A lysine on a loop of the target, a HigA family addiction module antidote protein, stood out in a site otherwise made largely of helical glutamates and hydrophobic side chains. The binder was an antibody Fv. Every structure and every effect on binding described here was computed, and none was measured.

Target sequence: MLQHAAHPGEVLKDELEELGITPTELARQIDVPANRMSQIIQGKRSITGDTALRLGHWFKTDPQFWMNLQAQFDLVAAQETAGETIQALPTRPTEQGASTQPR

Starting Fv: VH: EVQLVQSGAEVKKPGASVKVSCKASGYYFTFHLMHWVRQAPGQGLEWIGYIDPGSGGTTYRRKFQGRVTMTADTSTSTVYMELSSLRSEDTAVYYCARPLTLFPLAPLKYWGQGTLVTVSS VL: DVQVTQSPSSLSASVGDRVTITCRSSQSVRDSNGDDLLSWYLHKPGKAPQLLIYEASNLASGVPDRFSGSGSGTDFTLTISSLQPEDFATYYCQQSVSNPWTFGQGTKVEIK

Folding the sequences together gives this model.
């Protein structure tokens, strides 16, 4: 069962507050449109690979961190939207009676 | 609001072990490293090491390697530091501390209140 | 290990004085990105340390602007432009470029 996952924008907002920089100024420094940055901060827009690379460079962190947060968020959101429907779908058949080979 | 709340003072005999807890709140526990720093009476600050609560990965100062173990419990947002084979020179106030940002080498912004560990015979 | 050494070990000053504390590291504290990973902390008895300055010259949030940091490479300075009653404490510099992280021996700022 997946637990709540923070939107990457929530994490980004918290980091910017620690550094005393506005989302608008960050957007300028990493050459991203201010509206895109605002949408990410508000949780309305996903972080892409391009944005993750720009954030990783600026924050001096592994860009994979941002992609992992986005992936976790996407899985939880999908579970909330379609989880019961997906659980009702079949899984691949388990092979039964597979021959046991001599040692 | 980020808060780090540590367990209470401990009195131990030489050769024993101590396990200090640090409960975190006000942030996503697994996103930031947790460091431990101590101060012996009349001495400066000494870095011990850190744990990544998300992976469980640890890094220890060489002098503590083999005697210190750090663990994290994500269900309670709590980090533990255990120091074994205690000596009188391990008497100190032990602090947990969280870095300012996600940058792995970021300095320590948020500190627990400290836990006095006294080692005496 | 990278050693950081502070000067002076202690000083006496009056409210309103300008105070400077120096920190010298045995090796460069500059990381691969060109940033100096040297920080300054304030520590009062019975309280947790408080971060003042990070990356040599950046003021931590919530820290008054009378505090400033300067320097690069191996030589760093913390300046308090006009000492206030709450500034009487012990100050530490600290490098985070390499394991082990190391603190200076401390500089105690006392009321004259």
């Amino acid at each position: 069962m997946l637990q709540h996952a923070a939107h990457p924008g929530e994490v980004l907002k918290d980091e910017l507050e620690e550094l005393g920089i506005t989302p608008t100024e960050l957007a300028r420094q990493i050459d991203v449109p201010a509206n895109r940055m605002s949408q990410i901060i508000q949780g309305k827009r996903s972080i892409t690979g391009d944005t993750a690379l720009r954030l990783g460079h600026w924050f001096k962190t592994d860009p994979q961190f941002w992609m992992n947060l986005q992936a976790q968020f996407d899985l939880v959101a999908a579970q909330e939207t379609a989880g019961e429907t997906i659980q009702a779908l079949p899984t691949r058949p388990t092979e039964q009676g597979a021959s046991t080979q001599p040692r | 609001e980020v808060q780090l709340v540590q367990s209470g003072a401990e009195v131990k005999k030489p050769g024993a072990s101590v396990k200090v807890s640090c409960k975190a709140s006000g942030y996503y526990f697994t996103f930031h490293l947790m460091h431990w720093v101590r101060q012996a009476p009349g001495q400066g600050l000494e870095w011990i090491g850190y744990i990544d609560p998300g992976s469980g990965g640890t890094t220890y100062r060489r002098k503590f390697q083999g005697r210190v173990t750090m663990t994290a419990d994500t269900s309670t947002s709590t980090v533990y530091m255990e120091l074994s084979s205690l000596r009188s020179e391990d008497t100190a106030v032990y602090y947990c501390a969280r870095p300012l940002t996600l940058f792995p080498l970021a300095p320590l912004k948020y500190w627990g209140q400290g836990t006095l560990v006294t080692v005496s015979s | 290990d990278v050693q950081v050494t502070q000067s002076p070990s202690s000083l006496s000053a009056s409210v309103g004085d300008r105070v400077t504390i120096t920190c010298r590291s045995s090796q460069s504290v500059r990381d691969s990105n060109g940033d100096d990973l040297l920080s300054w902390y304030l520590h009062k008895p019975g309280k947790a340390p408080q971060l003042l300055i990070y990356e040599a010259s950046n003021l931590a949030s919530g820290v008054p602007d009378r505090f400033s940091g300067s320097g690069s490479g191996t030589d760093f300075t913390l300046t308090i432009s006009s000492l206030q009653p709450e500034d009487f404490a012990t100050y530490y510099c600290q490098q985070s470029v390499s394991n082990p992280w190391t603190f200076g021996q401390g500089t105690k700022v006392e009321i004259k």

Numbering runs sequentially along each chain, and binder residues are marked VH or VL. In the starting model, the VH loops covered the target's glutamates and hydrophobic patch, while VL D35 and VL E55 formed salt bridges with the lysine, target K60. Each mutant was made from the best design so far, the incumbent, and compared with it.

## VL N33Y

The VL N33Y mutant's predicted affinity rose above that of the starting design. In CDR-L1, the asparagine had only grazed target K60, whereas the tyrosine lay against both K60 and target H57. VL D31 also gained a salt bridge to K60, so the benefit may have combined better packing with better charge pairing. The mutation was carried forward.

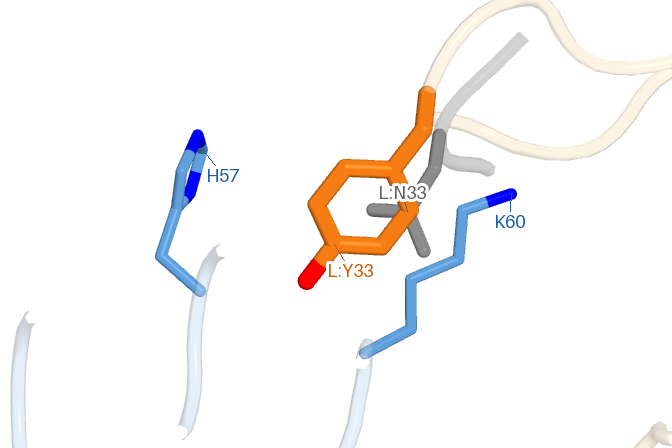
VL N33Y beside target H57 and K60, with the old side chain gray, the new one orange and target residues blue. These views use one predicted model apiece and draw its polar contacts as dashes; the discussion ignores those that don't recur across predictions.

## VH F103Y

Introducing VH F103Y into CDR-H3 increased the computed affinity. Both rings rested against target K60, so the contacts did not explain the gain, although a hydroxyl may have suited the polar surroundings of the lysine. This mutant became the incumbent.

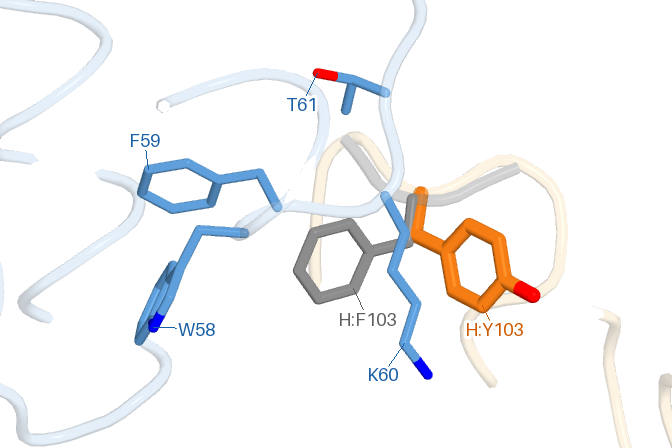
VH F103Y with target W58, F59, K60 and T61.

## VL Y54L

With VL Y54L in place, the binder was predicted to underperform the incumbent. This framework tyrosine had leaned on target L19, and the shorter leucine made no lasting contact. CDR-H3 contacts changed too: VH L100 switched from target E18 to L19, and VH L102 lost its backbone hydrogen bond to target E15. A new salt bridge from VH R98 to E18 apparently did not compensate, and the tyrosine stayed.

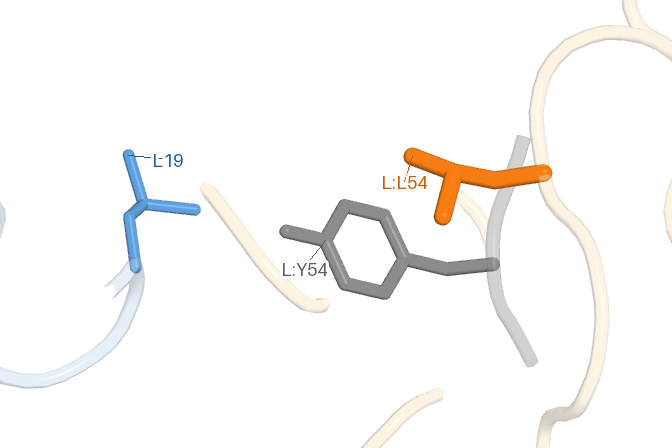
VL Y54L with target L19.

## VH L100D

The modelled outcome of VH L100D was a loss of binding. The CDR-H3 leucine had packed against target E18, while aspartate only brushed E18 and L19, probably disfavored beside another carboxylate. VH R98 gained a salt bridge to E18, but the VH L102 backbone hydrogen bond and the contact between VL Y54 and target L19 disappeared. The mutation was dropped.

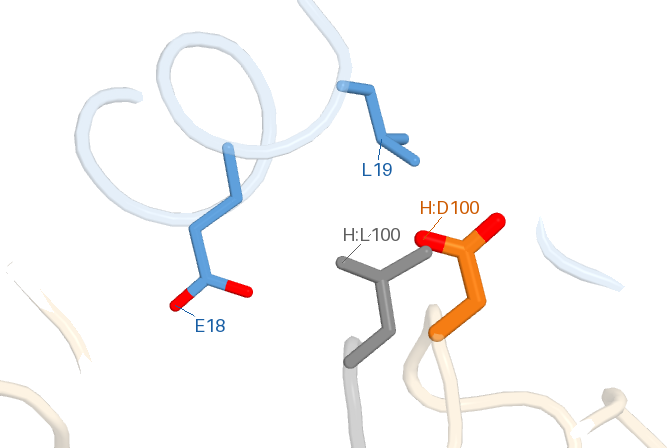
VH L100D with target E18 and L19.

## VH L102I

VH L102I kept the predicted affinity about where it was. Like leucine, isoleucine at this CDR-H3 position nestled against target E15, F65 and W66 and hydrogen-bonded to E15 through its backbone. It also reached target T61, to no evident benefit. The patch seemed to accept either aliphatic shape, and the incumbent stood.

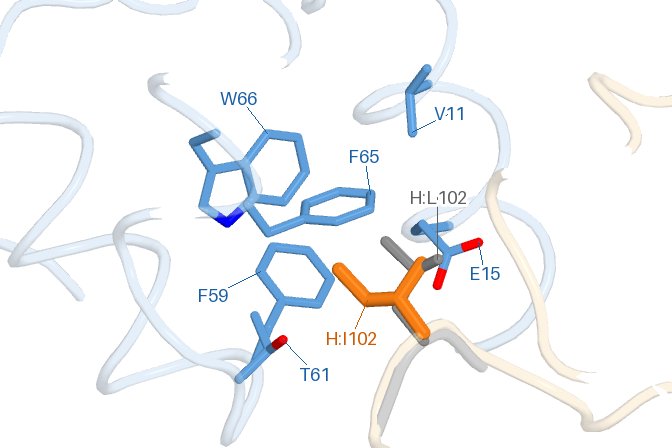
VH L102I with target V11, E15, F59, T61, F65 and W66.

## VH T101Y

The VH T101Y mutant's predicted affinity sank below the incumbent's. Tyrosine preserved the threonine's contact with target L19 and added target F59, but its CDR-H3 neighbor, VH L100, came off target E18. The larger ring may have fitted only by disturbing the loop. Threonine was retained.

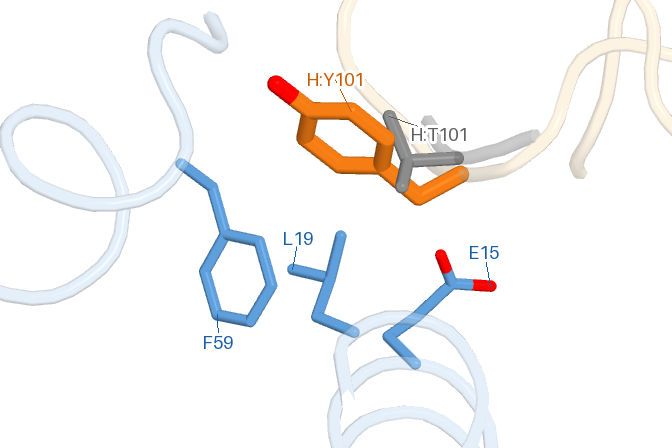
VH T101Y with target E15, L19 and F59.

## VH H32Y

Introducing VH H32Y into CDR-H1 increased the modelled affinity. Histidine and tyrosine each hydrogen-bonded to target E15, so no new contact accounted for the difference. The longer phenol may have presented its donor to the carboxylate at a better distance or angle. The mutation joined VL N33Y and VH F103Y in the incumbent.

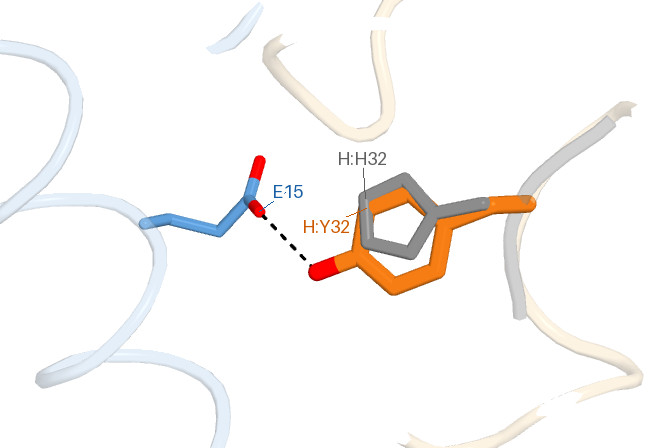
VH H32Y with target E15.

## VH L100H

With VH L100H in place, the binder was predicted to match the incumbent. Histidine kept the leucine's packing against target E18 and added a hydrogen bond to it. VH K109 also met E18, but VH Y110 gave up both its hydrogen bond and its packing there. The exchange looked roughly even, and leucine stayed.

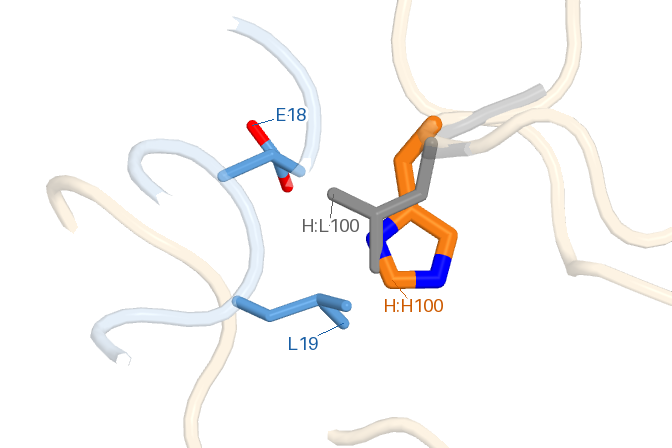
VH L100H with target E18 and L19.

## VH L102W

VH L102W sharply lowered the predicted affinity. Leucine had fitted against target E15, F65 and W66, but the mutant could not be placed on the target reliably, leaving its contacts unknown. Since isoleucine had been tolerated, the indole was probably too bulky for this spot. The mutant was set aside.

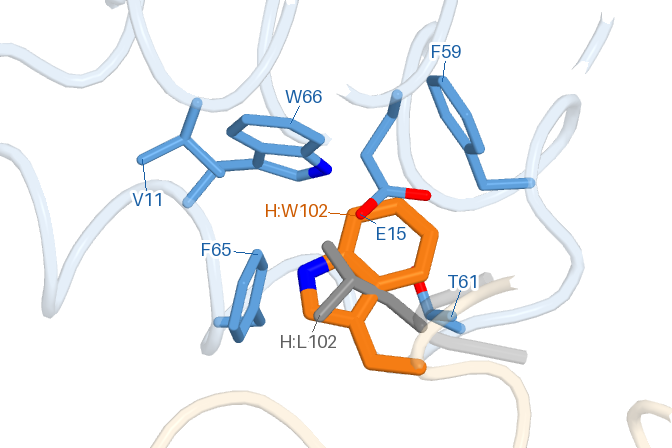
VH L102W with target V11, E15, F59, T61, F65 and W66.

## VH L100R

The computed outcome of VH L100R was a large loss of binding. Arginine packed against target E18 as leucine had, adding a salt bridge and a hydrogen bond to its backbone, and VH K109 touched E18 too. However, VH T101 and VL Y54 both let go of target L19, and VH Y110 stopped packing against E18.

Taken with aspartate and histidine, this suggested that a full charge of either sign upset the packing around L19, while a mostly neutral side chain did not. Leucine was kept.

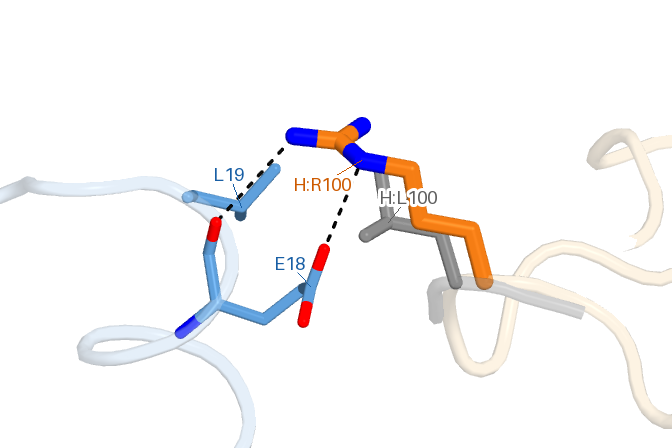
VH L100R with target E18 and L19.

## VH L105G

The VH L105G mutant's predicted affinity fell far below the incumbent's. Neither residue held a stable contact with the target, yet VH F31 lost target A6, VH Y103 lost target K60 and VL Y54 lost target L19. The leucine probably braced CDR-H3, a job that flexible glycine, lacking a side chain, could not do. The incumbent was unchanged.

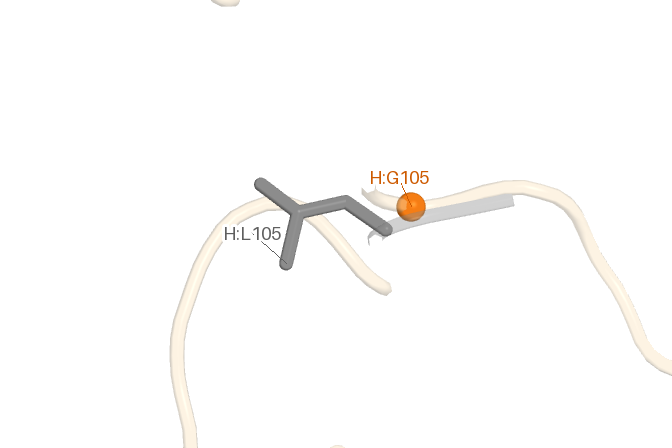
VH L105G, with no target residue near enough to draw.

## VL D35Y

Introducing VL D35Y into CDR-L1 greatly decreased the expected affinity. The aspartate's salt bridge to target K60 gave way to simple packing against the lysine. A ring had helped at VL position 33, but here it displaced a complementary charge, which likely explained the cost. Aspartate was retained.

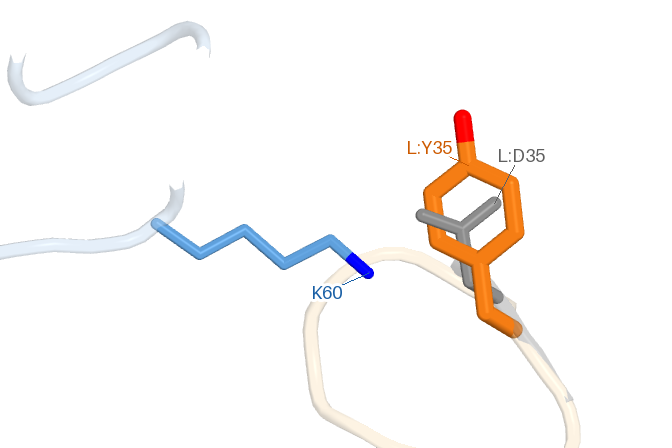
VL D35Y with target K60.

## VL D35W

With VL D35W in place, the binder was predicted to trail the incumbent by a wide margin. Tryptophan also lay against target K60 without replacing the salt bridge. Its larger surface offered no rescue, supporting the inference that this position depended on its carboxylate. The mutation was not kept.

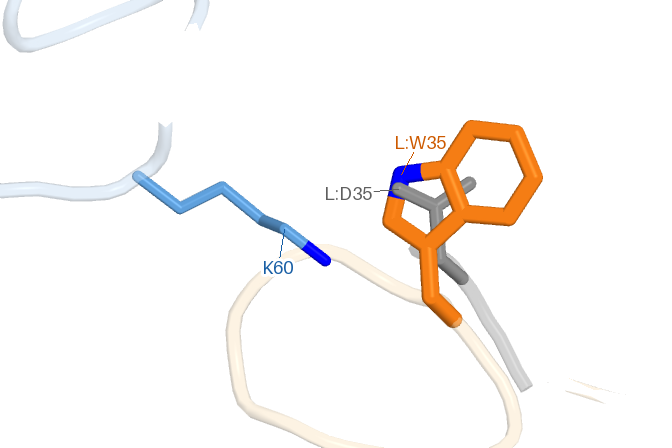
VL D35W with target K60.

## VH Y28P

The modelled outcome of VH Y28P was weaker binding. In the incumbent, this CDR-H1 tyrosine covered target A6 and V11 and hydrogen-bonded to target E10. Proline sustained none of these contacts, and VH F31 also slipped off A6. Losing the ring and hydroxyl was the simplest explanation, though proline may also have constrained the loop. Tyrosine stayed.

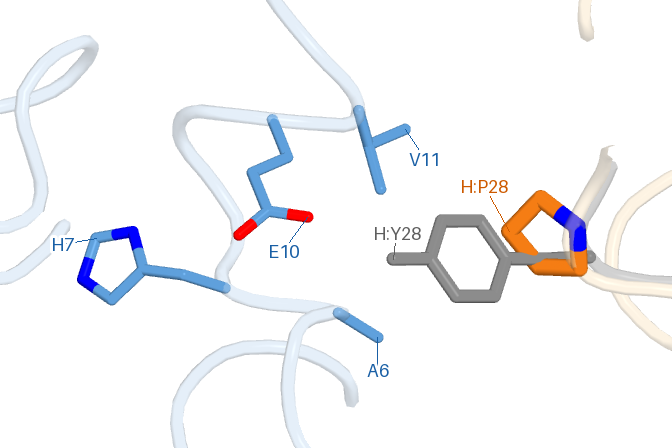
VH Y28P with target A6, H7, E10 and V11.

## VH F31I

VH F31I left the predicted affinity essentially unchanged. The CDR-H1 phenylalanine had spanned target A6, V11, F65 and L69, while isoleucine held only V11 and F65. That may have been enough, or a new hydrogen bond from VH Y28 to the backbone of target H7 may have offset the loss. Phenylalanine was retained.

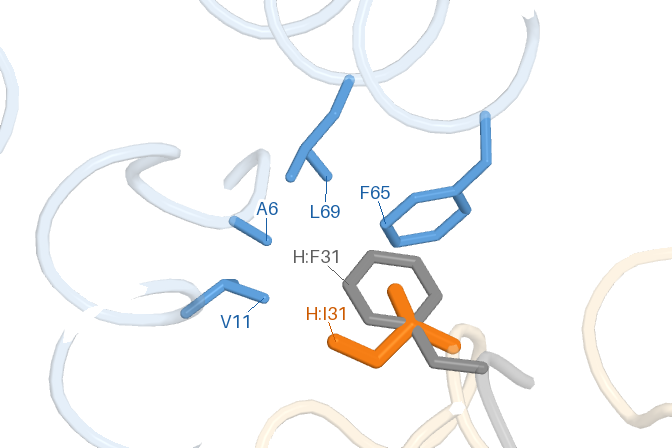
VH F31I with target A6, V11, F65 and L69.

## What the predictions favored

The best design carried VL N33Y, VH F103Y and VH H32Y. It was predicted to bind far better than the start, and its interface was modelled with confidence.

Final Fv: VH: EVQLVQSGAEVKKPGASVKVSCKASGYYFTFYLMHWVRQAPGQGLEWIGYIDPGSGGTTYRRKFQGRVTMTADTSTSTVYMELSSLRSEDTAVYYCARPLTLYPLAPLKYWGQGTLVTVSS VL: DVQVTQSPSSLSASVGDRVTITCRSSQSVRDSYGDDLLSWYLHKPGKAPQLLIYEASNLASGVPDRFSGSGSGTDFTLTISSLQPEDFATYYCQQSVSNPWTFGQGTKVEIK

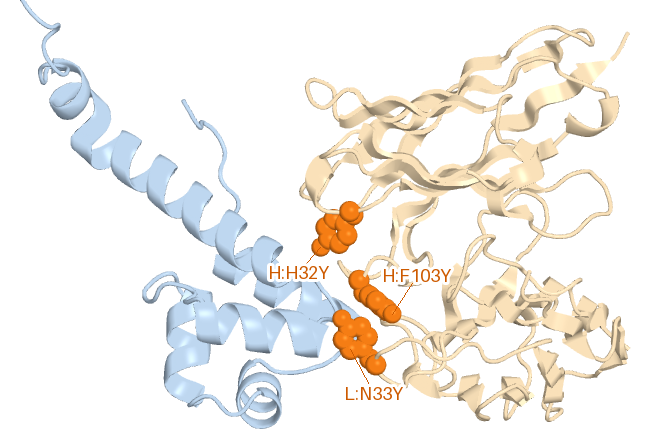
The final complex, with the target pale blue, the binder pale orange and side chains that differ from the start as orange spheres.

Around target K60, the predictions favored carboxylates at VL D31, D35 and E55, alongside tyrosines at VL 33 and VH 103. On the hydrophobic patch around target F65, they favored a medium-sized aliphatic residue at VH 102 and accepted phenylalanine or isoleucine at VH 31. Target E10, E15 and E18 were met by neutral hydrogen-bond donors, the tyrosines at VH 28, 32 and 110, though the last was never varied. Near target E18 and L19, the preferred set was leucine or histidine at VH 100, the small threonine at VH 101 and tyrosine at VL 54, with VH L105 apparently supporting the loop.

The predictions argued against trading the VL D35 charge for a ring, putting a charge at VH 100, crowding VH 101 or 102 with a large aromatic, and cutting back VH Y28, VH L105 or VL Y54.